The target is a DUF4178 domain-containing protein from Bacillota, or possibly one domain of it: MLKTMECRDKKPMKVEFDVYTPINIEFGNWDISEDKTVYWRTGDFKKSLIEIGFAQKTGEIRSITLTLCENVYKSKEWNIENIEPIKGVPVLSIDRQQNETYIDEKGILNVYITDKTVYIQFSALEIESLIENNHVLFCLDCDDNICGVIINDVGDNEINILEQALK

The starting design is an 86-residue minibinder: MSDFFKKFSGTKEGQEFIKILEELEEILIVFLPGFSLHEQREVFKVLEEVFEKLMKKYGLDEEKIQEILKEFFKELYVETPDKSKQ

The site on the target is mostly strands and loops. It offers aromatic and aliphatic side chains (Y20, F45, L49, Y102), uncharged polar ones (T21, N24, T67), and charges of both signs (E16, D18, R41, K46, D104). All structures and effects on binding described here come from a structure prediction model, not from laboratory measurement. Each candidate carries one or more replacements and is compared with the working design, the best sequence up to that point.

## Candidate 1: position 37

Changing L to F at position 37 of the binder is predicted to be deleterious. This loop residue stays hydrophobic but becomes larger and aromatic. Neither the starting design nor the candidate can be placed reliably on the target, so contacts cannot explain the result.

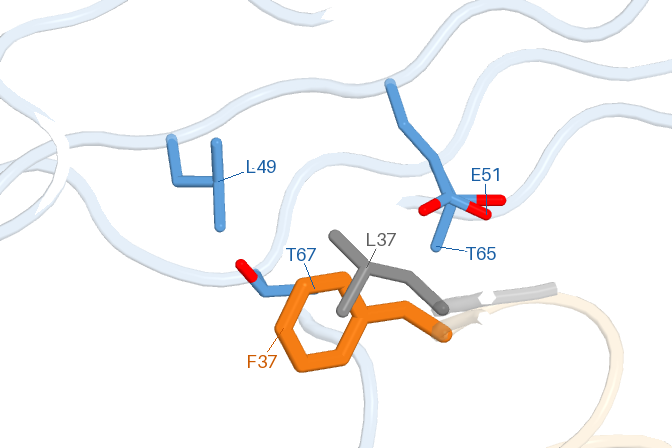
L to F at position 37 with target L49, E51, T65 and T67, showing the old side chain in gray, the new one in orange and target residues in blue. In every panel, a dashed line is a polar contact in that particular model; the discussion ignores those that don't recur across predictions.

## Candidate 2: position 85

Replacing K with Q at position 85 is predicted to be neutral. The binder's fourth helix loses a positive charge, but its placement is uncertain before and after. The starting sequence remains the working design.

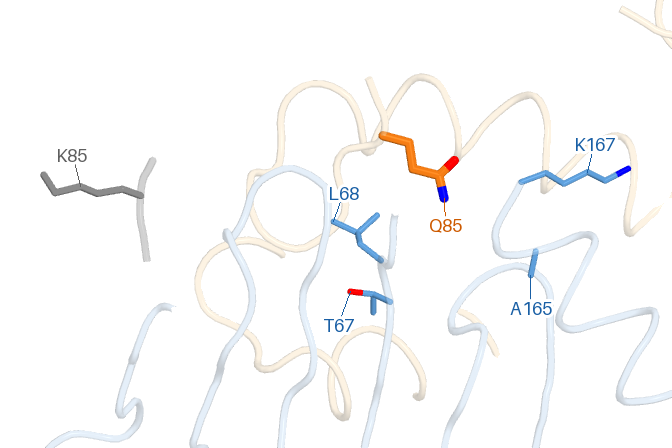
K to Q at position 85, with the old binder laid onto the new pose, and target T67, L68, A165 and K167.

## Candidate 3: position 41

R to L at position 41 gives a predicted loss and is dropped. A long, charged side chain in the binder's third helix becomes shorter and nonpolar. Without a dependable pose, the loss cannot be traced to any interaction.

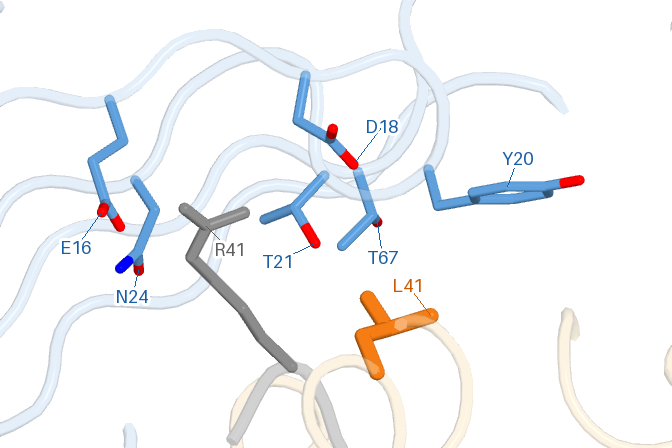
R to L at binder position 41, with target E16, D18, Y20, T21, N24 and T67.

## Candidate 4: position 41

R to Q at position 41 is predicted to diminish binding. Glutamine can form hydrogen bonds but, like leucine, carries no charge. The two losses suggest that something about arginine suits the starting binder here, though the geometry is too uncertain to say what.

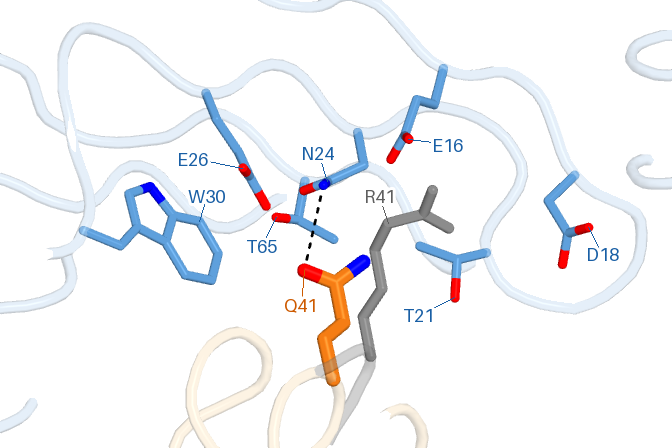
R to Q at binder position 41, with target residues including E16, D18, T21 and N24.

## Candidate 5: position 37

L to T at position 37 brings a predicted loss. A small polar residue and a large aromatic one have now both fared worse than leucine in this binder loop. The pose remains unresolved, so the reason is unknown, and leucine stays.

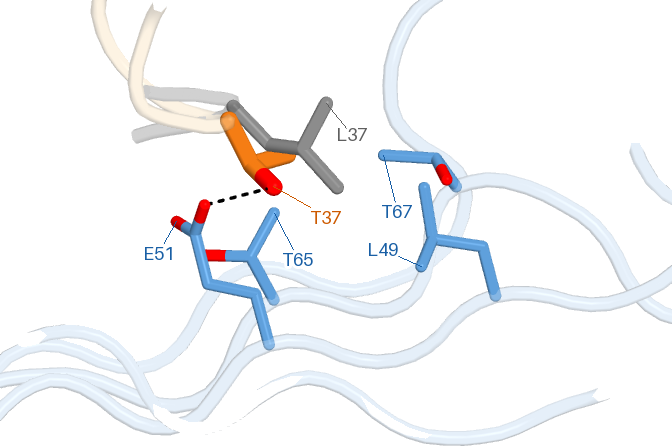
L to T at position 37, with target L49, E51, T65 and T67.

## Candidate 6: positions 35 and 37

Together, F to L at position 35 and L to F at position 37 are predicted to be deleterious. The two binder loop residues trade side chains, and no trustworthy pose emerges. The result agrees with that of binder F37 alone and says little about position 35. Neither replacement is kept.

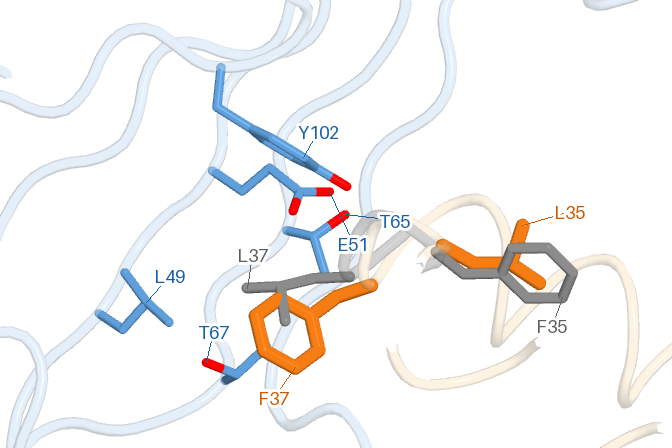
F to L at position 35 and L to F at position 37, with target L49, E51, T65, T67 and Y102.

## Candidate 7: position 44

F to Q at position 44 is predicted to boost binding. The binder now takes a defined pose, in which Q44 on its third helix hydrogen bonds to target D18 and T21. A glutamine amide can both donate and accept hydrogen bonds, whereas a phenyl ring offers little to a carboxylate or a hydroxyl. That polar match probably underlies the gain, and this candidate becomes the working design.

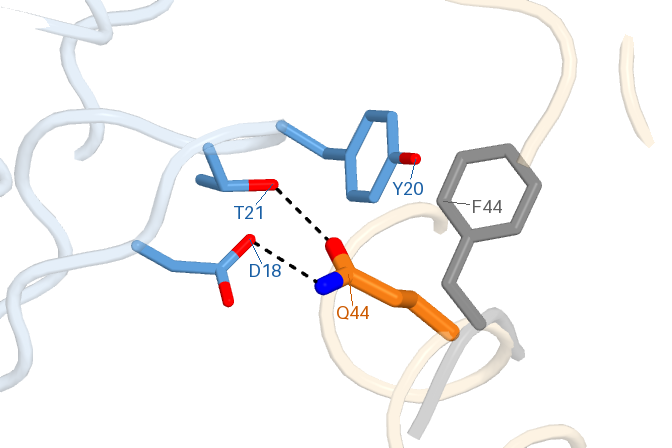
F to Q at position 44, with target D18, Y20 and T21.

## Candidate 8: position 81

P to V at position 81 produces a large predicted gain. The proline, in the binder's fourth helix, makes no consistent contact, while the valine rests against target R41, F45 and L49. Valine supplies a compact nonpolar surface. It also restores the backbone NH that proline lacks, which may steady the helix.

The pose shifts as well. Binder E48 now meets target Y20, and binder Q66 meets target V19 and Y20. Meanwhile, binder S36, L37 and R41 lose their packing against target Y102, T65 and D18, respectively. The gain may therefore reflect the new seating as well as the valine's own contacts. V81 joins Q44 in the working design.

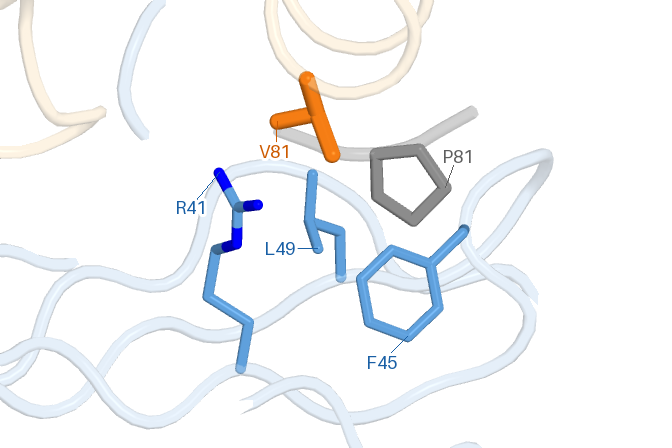
P to V at position 81, with the old binder laid onto the new pose, and target R41, F45 and L49.

## Candidate 9: positions 84 and 85

With S to Q at position 84 and K to Q at position 85, the modelled interface improves. In the binder's fourth helix, S84 already hydrogen bonds to target R41 and lies against target Y102. The longer Q84 keeps both interactions and adds a hydrogen bond to that tyrosine. At position 85, the lysine's packing against target F45 gives way to a hydrogen bond with target D104.

The added hydrogen bonds plausibly help, but neither replacement can take the credit alone. The neutral result for Q85 in candidate 2 comes from a different background with no settled pose. Both glutamines are carried forward.

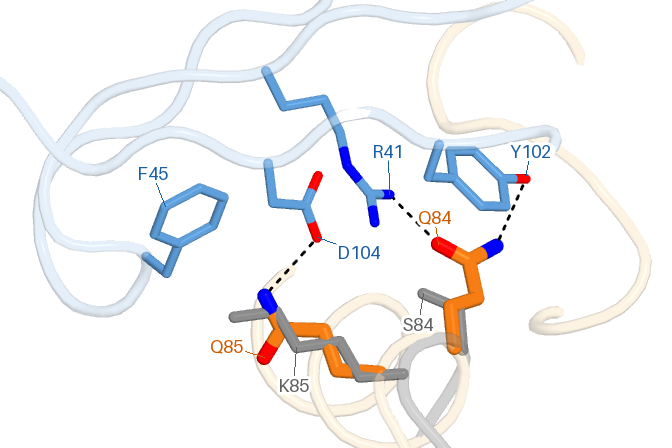
S to Q at position 84 and K to Q at position 85, with target R41, F45, Y102 and D104.

## Candidate 10: positions 41 and 48

R to F at position 41, combined with E to S at position 48, is predicted to be neutral. Binder R41 forms a salt bridge with target E16 and touches target T21 and N24. Phenylalanine gives up the bridge but lies against all three, plus target D18. Further along the third helix, serine keeps the contact with target Y20 while removing a negative charge near target D18.

Nearby, binder K45 escapes the like charge of target K14 and pairs with target E16, and binder Q44 bonds to the backbone of target T21. However, binder E42 approaches the like charge of target E16, and binder Q66 loses target Y20. These changes may roughly cancel, and neither replacement is adopted.

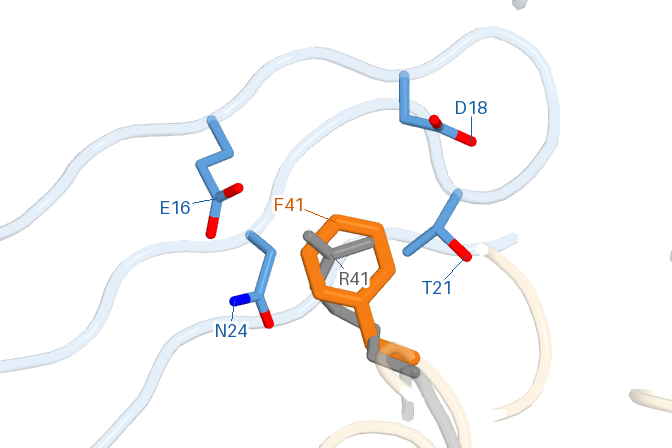
R to F at binder position 41, with target E16, D18, T21 and N24.

## Candidate 11: position 70

K to R at position 70 leaves predicted binding about the same. From the binder's fourth helix, either long, positive side chain lies against target V19, Y20 and A165 and bonds to the backbone of target Q164. Arginine loses the hydrogen bond to the backbone of target K167, but binder K74 picks one up, perhaps compensating. The working design keeps K70.

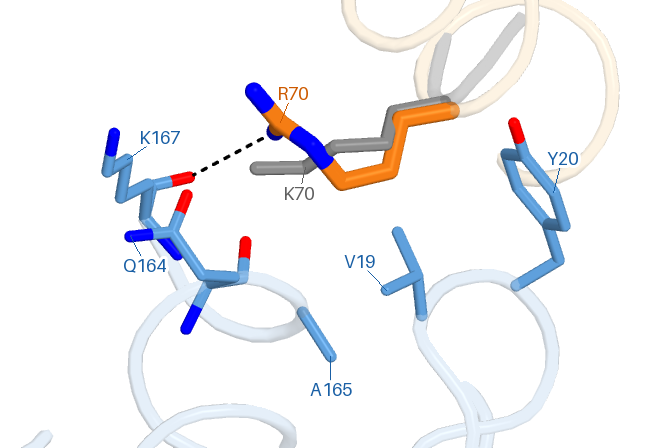
K to R at position 70, with target V19, Y20, Q164, A165 and K167.

## Candidate 12: position 41

On its own, R to F at position 41 gives no clear predicted gain or loss. The ring again trades the salt bridge for packing against target E16, D18, T21 and N24. Binder K45 takes over the pairing with target E16, and binder Y77 gains contact with target L68. A neighbour standing in for the lost charge may explain the tolerance. The arginine is retained.

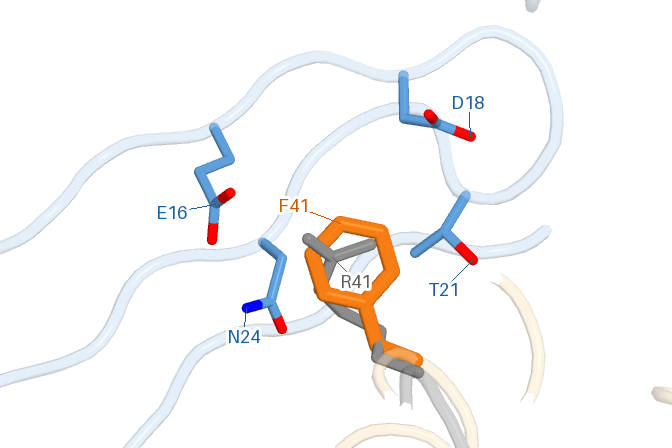
R to F at binder position 41, alongside target E16, D18, T21 and N24.

## Candidate 13: position 34

G to D at position 34 is predicted to be neutral and is not kept. This position in the binder's second helix has no lasting contact with the target as either residue, which probably explains why the added charge matters so little.

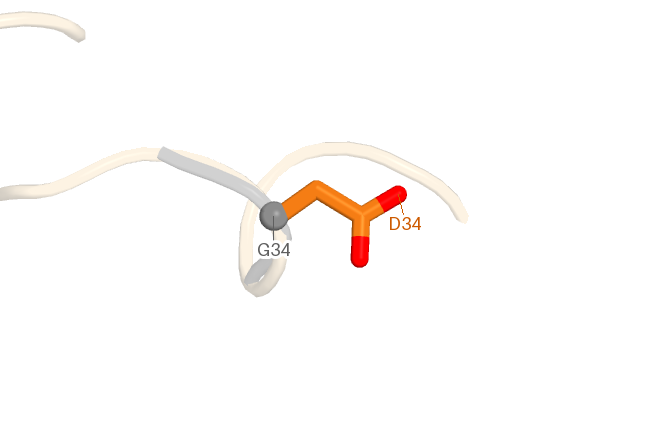
G to D at position 34, with no target residue near enough to draw.

## Candidate 14: positions 35 and 41

After F to K at position 35 and R to F at position 41, predicted binding is essentially unchanged. Binder loop residue 35 only grazes target Y102 in either form. Binder F41 packs as before, and binder K45 again pairs with target E16. Elsewhere, binder E42 nears the like charge of target E26, binder S36 loses its backbone hydrogen bond to target Y102, and binder V81 parts from target L49. The contacts do not clearly explain why these changes cost so little. The working design stands.

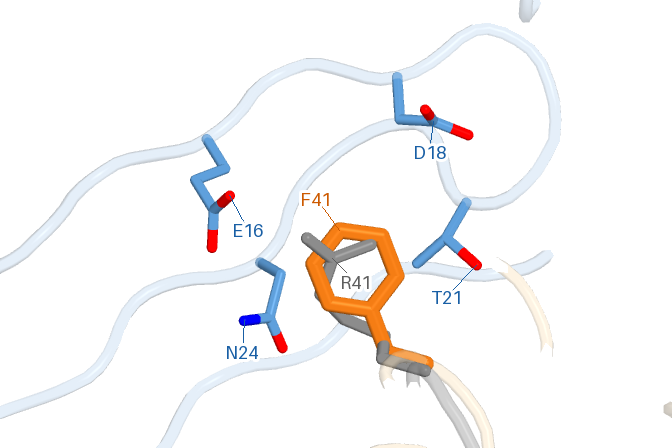
The R to F replacement at binder position 41, with target E16, D18, T21 and N24.

## Candidate 15: position 77

With Y to Q at position 77, the modelled interface deteriorates. The tyrosine, on the binder's fourth helix, packs against target Y20 and T67 and hydrogen bonds to target T21 and the backbone of target Y20. Glutamine keeps only the T67 contact, and binder V81 also loses touch with target L49. Although polar, glutamine probably lacks the reach and broad surface of a ring tipped with a hydroxyl. The tyrosine stays.

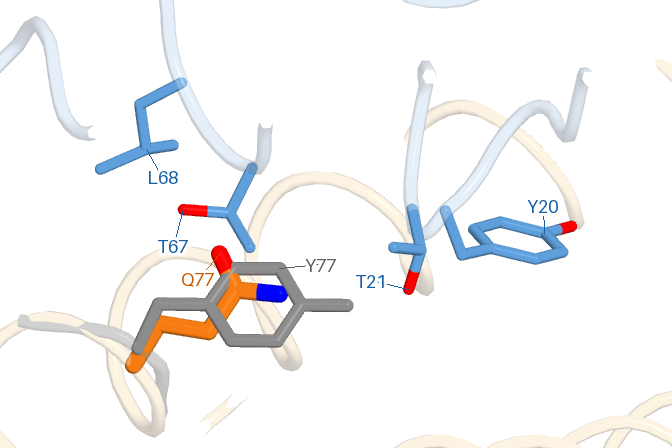
Y to Q at position 77, with target Y20, T21, T67 and L68.

## Candidate 16: position 46

V to A at position 46 is predicted to be neutral. Neither side chain maintains a contact with the target, so trimming this part of the binder's third helix appears to cost the interface little. The replacement is not carried forward.

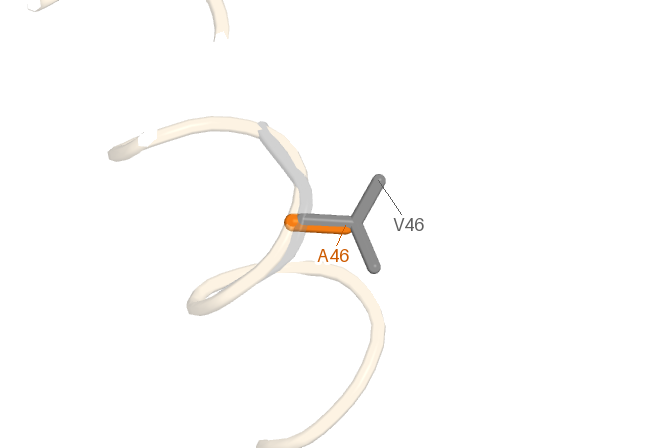
V to A at binder position 46, with no target residue near enough to draw.

## The final design

The best design overall is candidate 9: MSDFFKKFSGTKEGQEFIKILEELEEILIVFLPGFSLHEQREVQKVLEEVFEKLMKKYGLDEEKIQEILKEFFKELYVETVDKQQQ

It carries F to Q at position 44, P to V at position 81, S to Q at position 84 and K to Q at position 85. Its predicted gain over the start is large, and its interface is modelled with confidence.

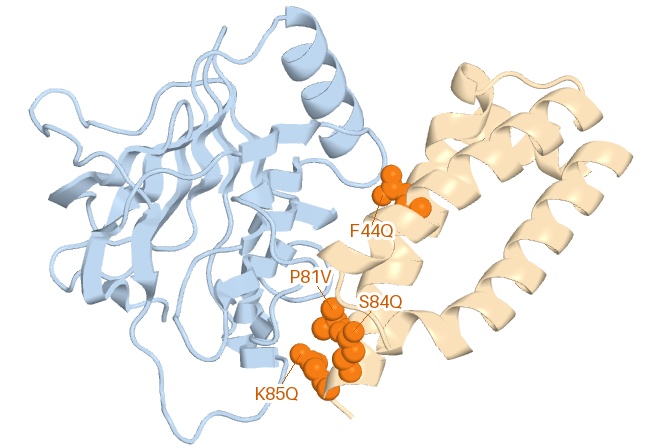
The whole final complex, with the target in pale blue, the binder in pale orange and side chains that differ from the start as orange spheres.

## What this target wants

The predictions favor a binder that surrounds target Y20 and offers hydrogen bonds to its polar neighbours. Binder Q44, E48, Q66, L69, K70, F73 and Y77 all pack against that tyrosine. Position 44 does better with an amide than with a phenyl ring, apparently because it faces target D18 and T21. Position 77 does better with tyrosine, which both packs and bonds, than with glutamine.

Further along the binder's fourth helix, the predictions favor a compact nonpolar residue at 81 against target R41, F45 and L49, and glutamines at 84 and 85, taken as a pair, reaching target R41, Y102 and D104. Binder D82 adds a salt bridge to target K46, though its contribution is untested. In the binder's loop, L37 sits against target L49, E51 and T67, and leucine outperforms phenylalanine and threonine, at least in the starting background.

Once the pose is established, binder position 41 accepts arginine or phenylalanine, although leucine and glutamine are predicted losses in the starting design. Position 70 accepts lysine or arginine, and the replacements tried at 34, 35 and 46, which make little or no contact, bring no predicted benefit. The predictions argue chiefly against phenylalanine at 44, proline at 81, and giving up the tyrosine at 77.